User: The target is a WGR domain-containing protein from Agaricales, possibly just one domain of it: MSSTKRSTKSGPKSRYQIIKDGWGSRTNFQYSYGLKMTPEDIEEGNRILEAFEEQEKLEWEEANKNK

The starting binder is a nanobody: QVQLQESGGGLVMTGGSLRLSCAVSGRTFSNYYIAWFRQAPGKEREFVSGMLLVIDKTYSADSVKDRFTISRDKTKNTVYLQMNSLKPEDTAVYYCAAGRLNKKPFPEGPEEYDYWGQGTQVTVSS

Predicted starting complex, target first:
């Protein structure tokens, strides 16, 4: 790839991409953490996903500091 | 930028109890795993008990799950290990460790943990 090729990714991974890349589906994500698909456990899963989103944002910012 | 300091170790008789504390300072994110490991002389560090702080979910090695309980005090940024029914084979240096969130939901390997305390000695006499 030429040095002028921009990243195909314009920002940090979305929640959908995080789930897809790591677990394939929201259900698989939930079960890996011992969570069910009840409303309460979905909210717990959302807190974990918020933490992953913050981590992705920081990693993306670090990776783009050198551009 | 996380600093960990263990305390509460000491000498205790078989069958006794001890509570270890891990004071966490620096960045105070609920995005970390905090875990206790232990290392006896001549052995590798082994996982004892951990907590996924973001949802307060705990996990423990089978060998201690009926005797040891991990907990935390959110207001003090402190994690505890309550150790009951202590045995001589529990004698070790106990370490507190912190790791970033990762896709392995309940990491038990020492390589999953980025920050380590200095350790506190626990000695259980027969």
């Amino acid at each position: 790839m030429s040095s002028t090729k921009r990243s195909t990714k314009s920002g940090p991974k979305s929640r959908y991409q995080i789930i897809k890349d790591g677990w394939g589906s929201r259900t698989n994500f939930q079960y890996s953490y011992g969570l069910k698909m009840t409303p309460e456990d979905i909210e717990e899963g959302n807190r974990i996903l918020e933490a992953f989103e913050e981590q992705e944002k920081l990693e993306w910012e670090e990776a783009n500091k050198n551009k | 930028q996380v600093q960990l300091q263990e305390s509460g170790g000491g000498l205790v008789m078989t069958g006794g109890s001890l509570r270890l504390s891990c004071a966490v300072s620096g960045r105070t994110f609920s995005n970390y795993y905090i875990a206790w490991f232990r290392q006896a002389p001549g052995k590798e560090r082994e996982f004892v008990s951990g907590m996924l702080l973001v949802i307060d979910k705990t996990y423990s090695a089978d060998s201690v799950k009926d005797r040891f309980t991990i907990s935390r005090d959110k207001t003090k940024n402190t994690v505890y290990l309550q150790m009951n029914s202590l045995k001589p084979e529990d004698t070790a240096v106990y370490y507190c460790a912190a790791g970033r969130l990762n896709k392995k939901p309940f990491p038990e390997g020492p390589e999953e943990y980025d920050y380590w305390g200095q350790g506190t000695q626990v000695t259980v006499s027969s």

How does it sit?

Expert: Its CDR2 and CDR3 loops rest on a largely helical surface. Numbering runs sequentially along each chain, without an antibody scheme. In CDR2, L52, V54 and I55 gather around the target's I48, also reaching its Y33, E44 and R47. In CDR3, L101 lies against the target's A51 and F52, K103 against its G22 and W23, and P105 and F106 against its Y33. The backbones of binder L101 and N102 hydrogen-bond to target Q55 and Y33, respectively.

Every structure and binding verdict here comes from computation, with no experimental measurement behind it. Each trial is compared with the baseline, the best design up to that point.

User: What does N31L/K103P do?

Expert: N31, in CDR1, only grazes the target's A51 and E54. K103 touches the target's G22 and W23 but sits near its K13, another positive charge. The pair is expected to help, and both replacements enter the baseline.

L31 has no steady contact in this model. P103 keeps both neighbors and adds a backbone hydrogen bond to target W23. Proline removes the like charge and may stiffen the loop in a useful shape, though its contribution cannot be separated from that of L31.

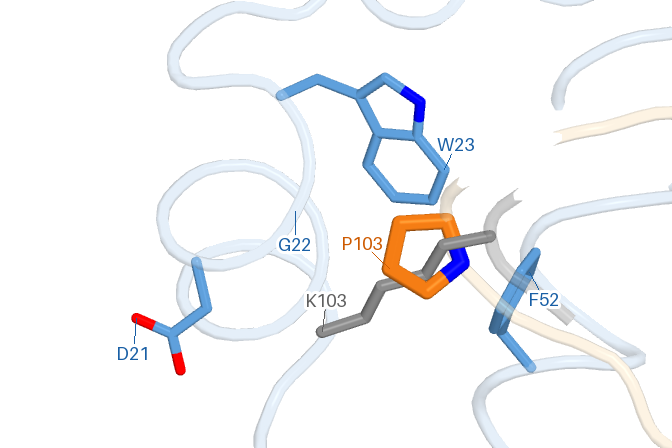
K103P beside target D21, G22, W23 and F52, with the old side chain gray, the new one orange and the target's residues blue. In every panel, a dashed line is a polar contact in that particular model; only those that persist from model to model count as bonds in the text.

User: How about R100Y/L101P?

Expert: R100 forms a salt bridge with target E59, while L101 covers target A51 and F52 and hydrogen-bonds to Q55 through its backbone. Replacing them is expected to hurt badly, so the baseline stands.

No reliable binding arrangement emerges. Tyrosine lacks the charge for a salt bridge, and proline has no backbone NH and less reach than leucine. Either loss could be responsible.

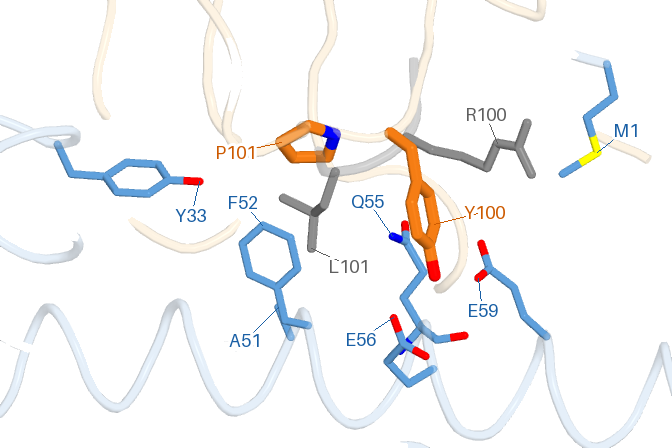
R100Y/L101P laid onto the earlier design's pose, near target A51, F52, Q55 and E59.

User: What happens with T28N/L53I?

Expert: Neither T28 in CDR1 nor L53 in CDR2 has a steady contact with the target. This trial is expected to help, and both replacements are carried forward.

N28 now meets target L58, while I53 still has no steady partner. The added contact may extend the interface along the helix, and isoleucine may influence the shape of CDR2, but neither is tested alone. In this new baseline, the binder's L31 also rests against target A51 and E54.

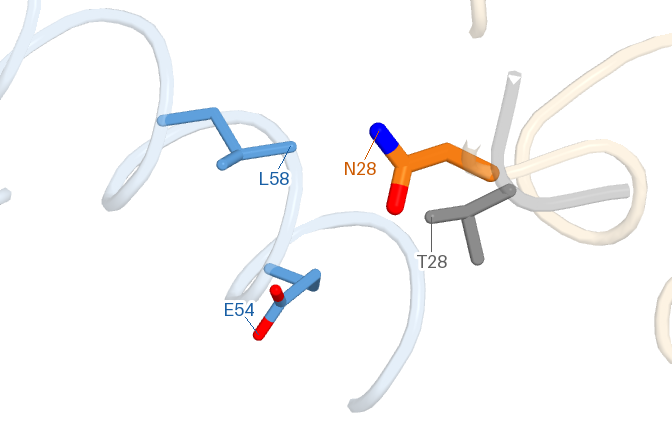
T28N with target E54 and L58.

User: And Y33S/V54G?

Expert: The binder's Y33 lightly brushes the target's own Y33, and V54 now sits against target I48 and A51. The pair is expected to hurt severely and is dropped.

The model cannot place this variant with confidence. Glycine removes a hydrophobic side chain and loosens CDR2, while serine gives up a ring that may support neighboring loops.

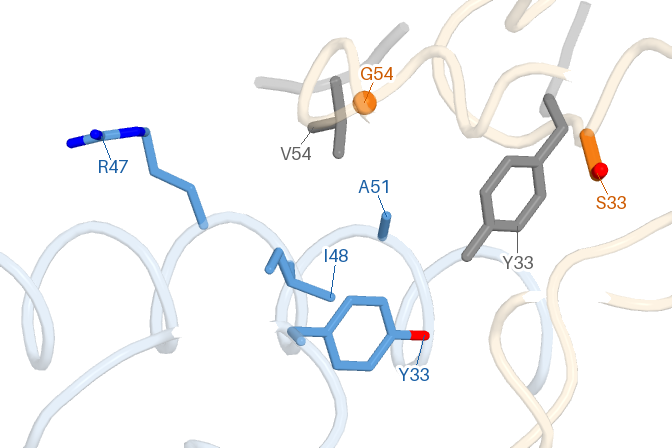
Y33S/V54G near target Y33, R47, I48 and A51.

User: Next is I34V/P105A. What follows?

Expert: I34 has no steady target contact, whereas P105 nestles against target S32 and Y33. These modest trims are expected to hurt a great deal, leaving the baseline as it is.

V34 stays out of the interface. A105 retains target Y33 but loses S32, and binder F106 loses its contact with target Y33, although the two Y33 residues gain a hydrogen bond. Proline may be holding its aromatic neighbor in position, but valine could also disturb the nanobody's core.

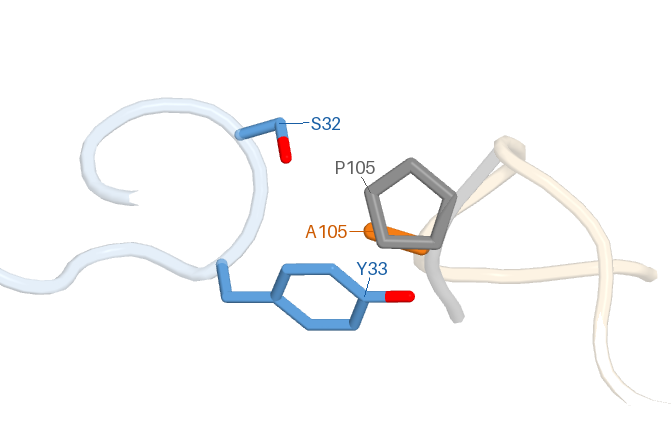
P105A beside target S32 and Y33.

User: What about I55L/F106L?

Expert: I55 lies against target E44 and I48, and F106 against target Y33. The change is expected to hurt substantially and is not kept.

Its placement on the target is uncertain. Both positions stay hydrophobic, so shape probably matters: leucine branches farther from the backbone than isoleucine and lacks phenylalanine's flat ring.

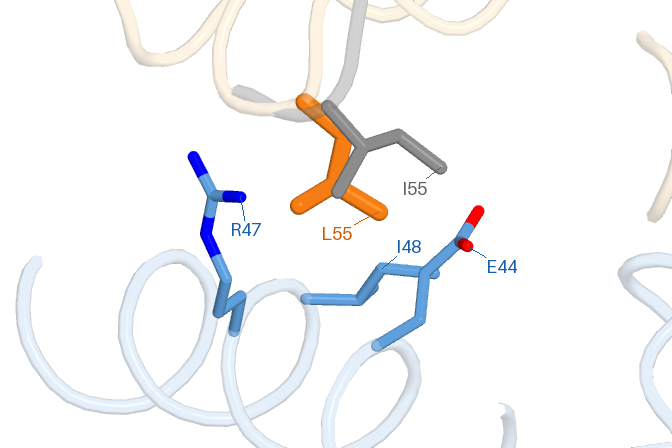
I55L with target E44, R47 and I48.

User: How does I55R/L101I fare?

Expert: It alters the same I55, along with L101, which touches target A51, F52 and Q55. It is expected to hurt heavily, and the baseline stays.

No dependable pose results. Arginine could in principle pair with target E44, but it also brings positive charge near target R47 and hydrophobic I48. Isoleucine's branch near the backbone may fit poorly at 101.

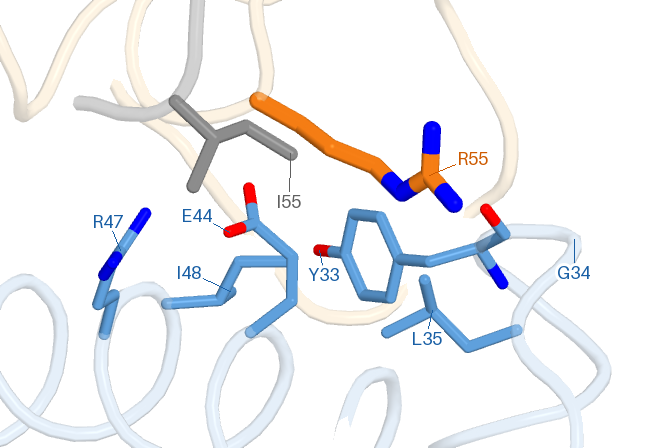
I55R among target Y33, E44, R47 and I48.

User: What of L101V/P105F?

Expert: L101 covers the target's A51 and F52, and P105 its S32 and Y33. Here the pair is expected to hurt greatly, so it is set aside.

The binder finds no convincing position. Valine may be too short to fill leucine's place, while phenylalanine adds bulk and releases proline's hold on the backbone.

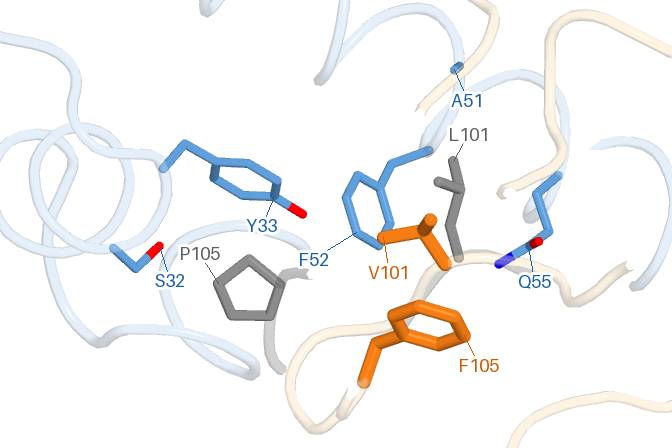
L101V/P105F laid onto the earlier design's pose, near target S32, Y33, A51, F52 and Q55.

User: And I55M/P103L?

Expert: I55 meets target E44 and I48, while P103 touches target G22 and W23 and has its backbone hydrogen bond to W23. Exchanging them is expected to hurt sharply, and neither replacement survives.

The modelled complex is too uncertain to read contacts from. Both new side chains are hydrophobic but more flexible, which may weaken a fit that relies on compact, constrained residues.

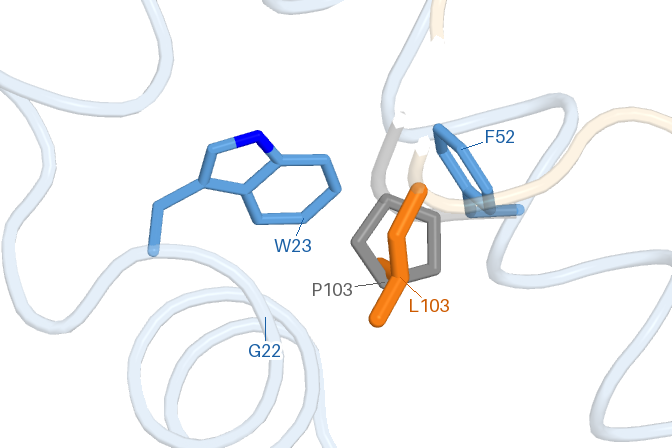
P103L beside target G22, W23 and F52.

User: What does L31W/I55R give?

Expert: L31 rests on target A51 and E54, one helical turn or more along from the E44 and I48 that I55 touches. This combination is expected to hurt markedly and is discarded.

Again there is no trustworthy pose. Tryptophan may crowd the helix. Arginine at 55 has now fared poorly with two different partners, which casts suspicion on it without isolating its effect.

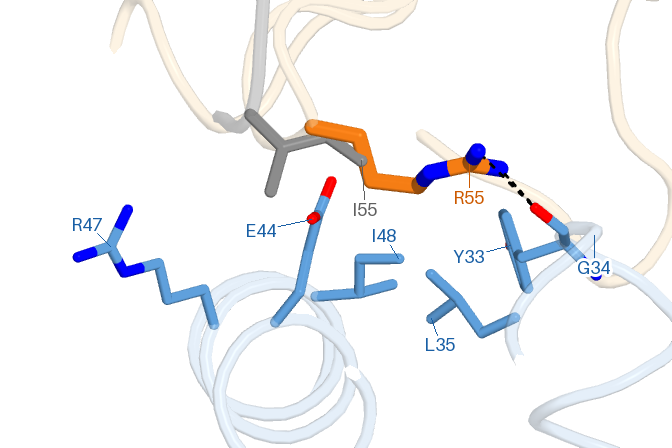
I55R with target Y33, L35, E44, R47 and I48.

User: How about L31F/L101K?

Expert: Both leucines touch target A51, with L31 also reaching E54 and L101 reaching F52 and Q55. The trial is expected to hurt considerably, so both leucines remain.

The prediction settles on no clear arrangement. Lysine would put a charge against a hydrophobic patch, a likely cost even with glutamates nearby, and phenylalanine may be too bulky at 31.

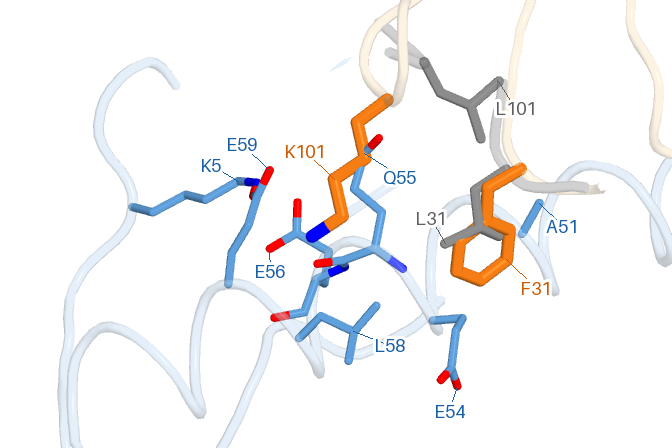
L31F/L101K laid onto the earlier design's pose, near target A51, E54, Q55, E56 and E59.

User: What happens with I55L/P103W?

Expert: I55 sits by target E44 and I48, and P103 by target G22 and W23. The pair is expected to hurt by a wide margin, and the baseline holds.

Yet L55 keeps its neighbors and adds target R47, while W103 keeps its own, including the backbone hydrogen bond, and adds target M1. The contacts do not explain this result; touching more of the target need not mean fitting it better.

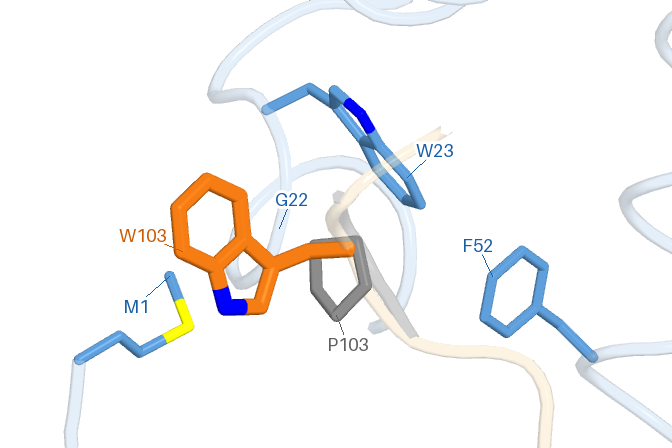
P103W with target M1, G22, W23 and F52.

User: And L31P/F106I?

Expert: L31 contacts target A51 and E54, and F106 lies against target Y33. These replacements are expected to hurt badly and are left behind.

Neither P31 nor I106 holds a steady contact. Binder Y32 picks up target A51, but P103 loses its hydrogen bond to target W23. Proline may reshape CDR1, and losing the aromatic ring may let CDR3 shift.

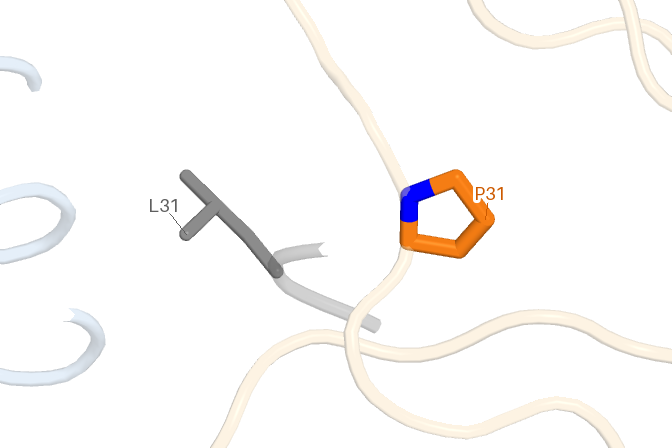
L31P, with the old binder laid onto the new pose and no target residue close enough to be drawn.

User: What about Y33A/K57R?

Expert: The binder's Y33 and K57, the latter in CDR2, each just skim the target's Y33. Changing them is expected to hurt severely, so they stay.

No credible pose appears, and such faint contacts hardly account for that. Arginine preserves the charge at 57, so lost structural support from the binder's tyrosine is a plausible but unproven cause.

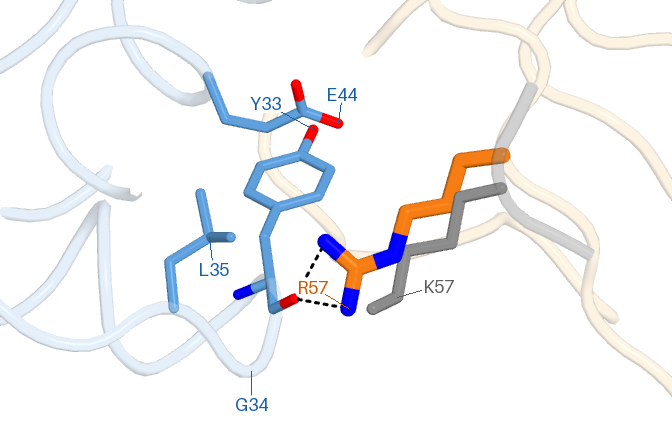
K57R near target Y33, G34, L35 and E44.

User: How does I55D/L101I turn out?

Expert: I55 adjoins target E44 and I48, and L101 target A51, F52 and Q55. The pair is expected to hurt a great deal and is not adopted.

The binder's position is unresolved. Aspartate shrinks the hydrophobic surface offered to I48 and may repel E44. Isoleucine at 101 again accompanies a charged residue at 55, so its own cost is unknown.

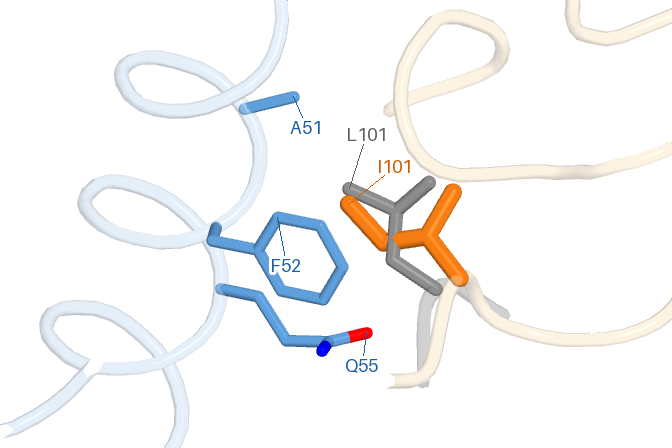
L101I beside target A51, F52 and Q55.

User: What does Y33M/I55N do?

Expert: The binder's Y33 makes only glancing contact with target Y33, and I55 rests against target E44 and I48. This trial is expected to hurt substantially, with the baseline unchanged.

M33 has no steady partner. N55 hydrogen-bonds to target E44 and still touches I48, but binder L52 loses its contact with I48. The new bond may not repay a looser hydrophobic cluster, and the missing tyrosine could contribute too.

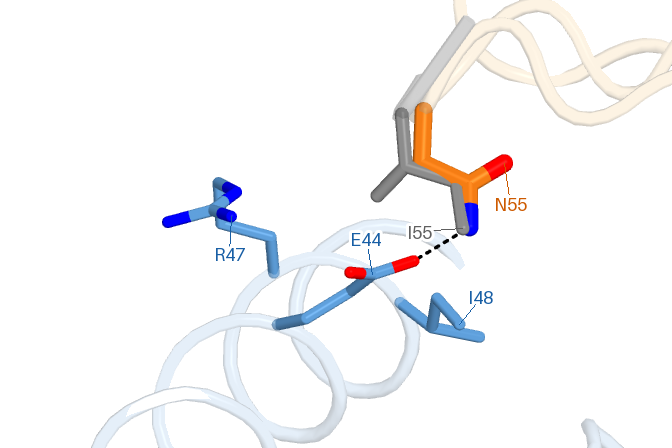
I55N with target E44, R47 and I48.

User: Which design is best overall?

Expert: The one carrying T28N/N31L/L53I/K103P. Its interface is confidently modelled, and it is predicted to bind far better than the start. Its sequence is: QVQLQESGGGLVMTGGSLRLSCAVSGRNFSLYYIAWFRQAPGKEREFVSGMLIVIDKTYSADSVKDRFTISRDKTKNTVYLQMNSLKPEDTAVYYCAAGRLNPKPFPEGPEEYDYWGQGTQVTVSS

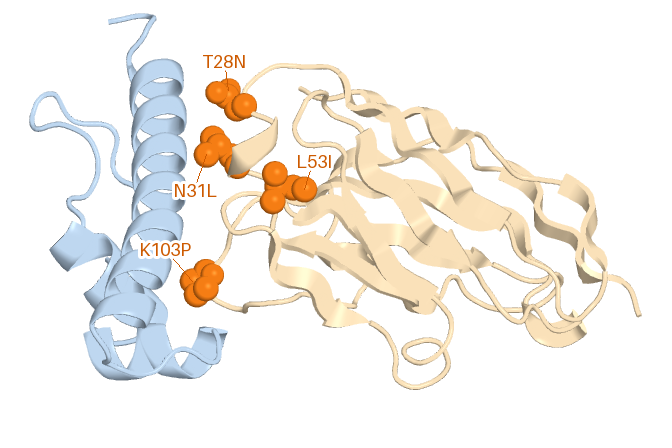
The whole final complex, with the target pale blue, the binder pale orange and the side chains that differ from the start as orange spheres.

User: So what does this target want from a binder?

Expert: The predictions favor closely fitted hydrophobic side chains. Binder L52, V54 and I55 surround target I48, and L101 covers target A51 and F52 while its backbone bonds to Q55. In CDR3, they favor uncharged, rigid P103 at target G22 and W23, then P105 and aromatic F106 at target Y33. L31 and N28 extend the contact to target E54 and L58. Binder Y33 and R100 also look worth preserving.

They disfavor charged or polar residues at 55, lysine or proline at 101, bulky rings at 31, and trimming 54, 105 or 106. Even swaps between similar hydrophobic residues fare poorly at 55 and 101. Because every replacement comes paired with another, these preferences for single positions remain inferences.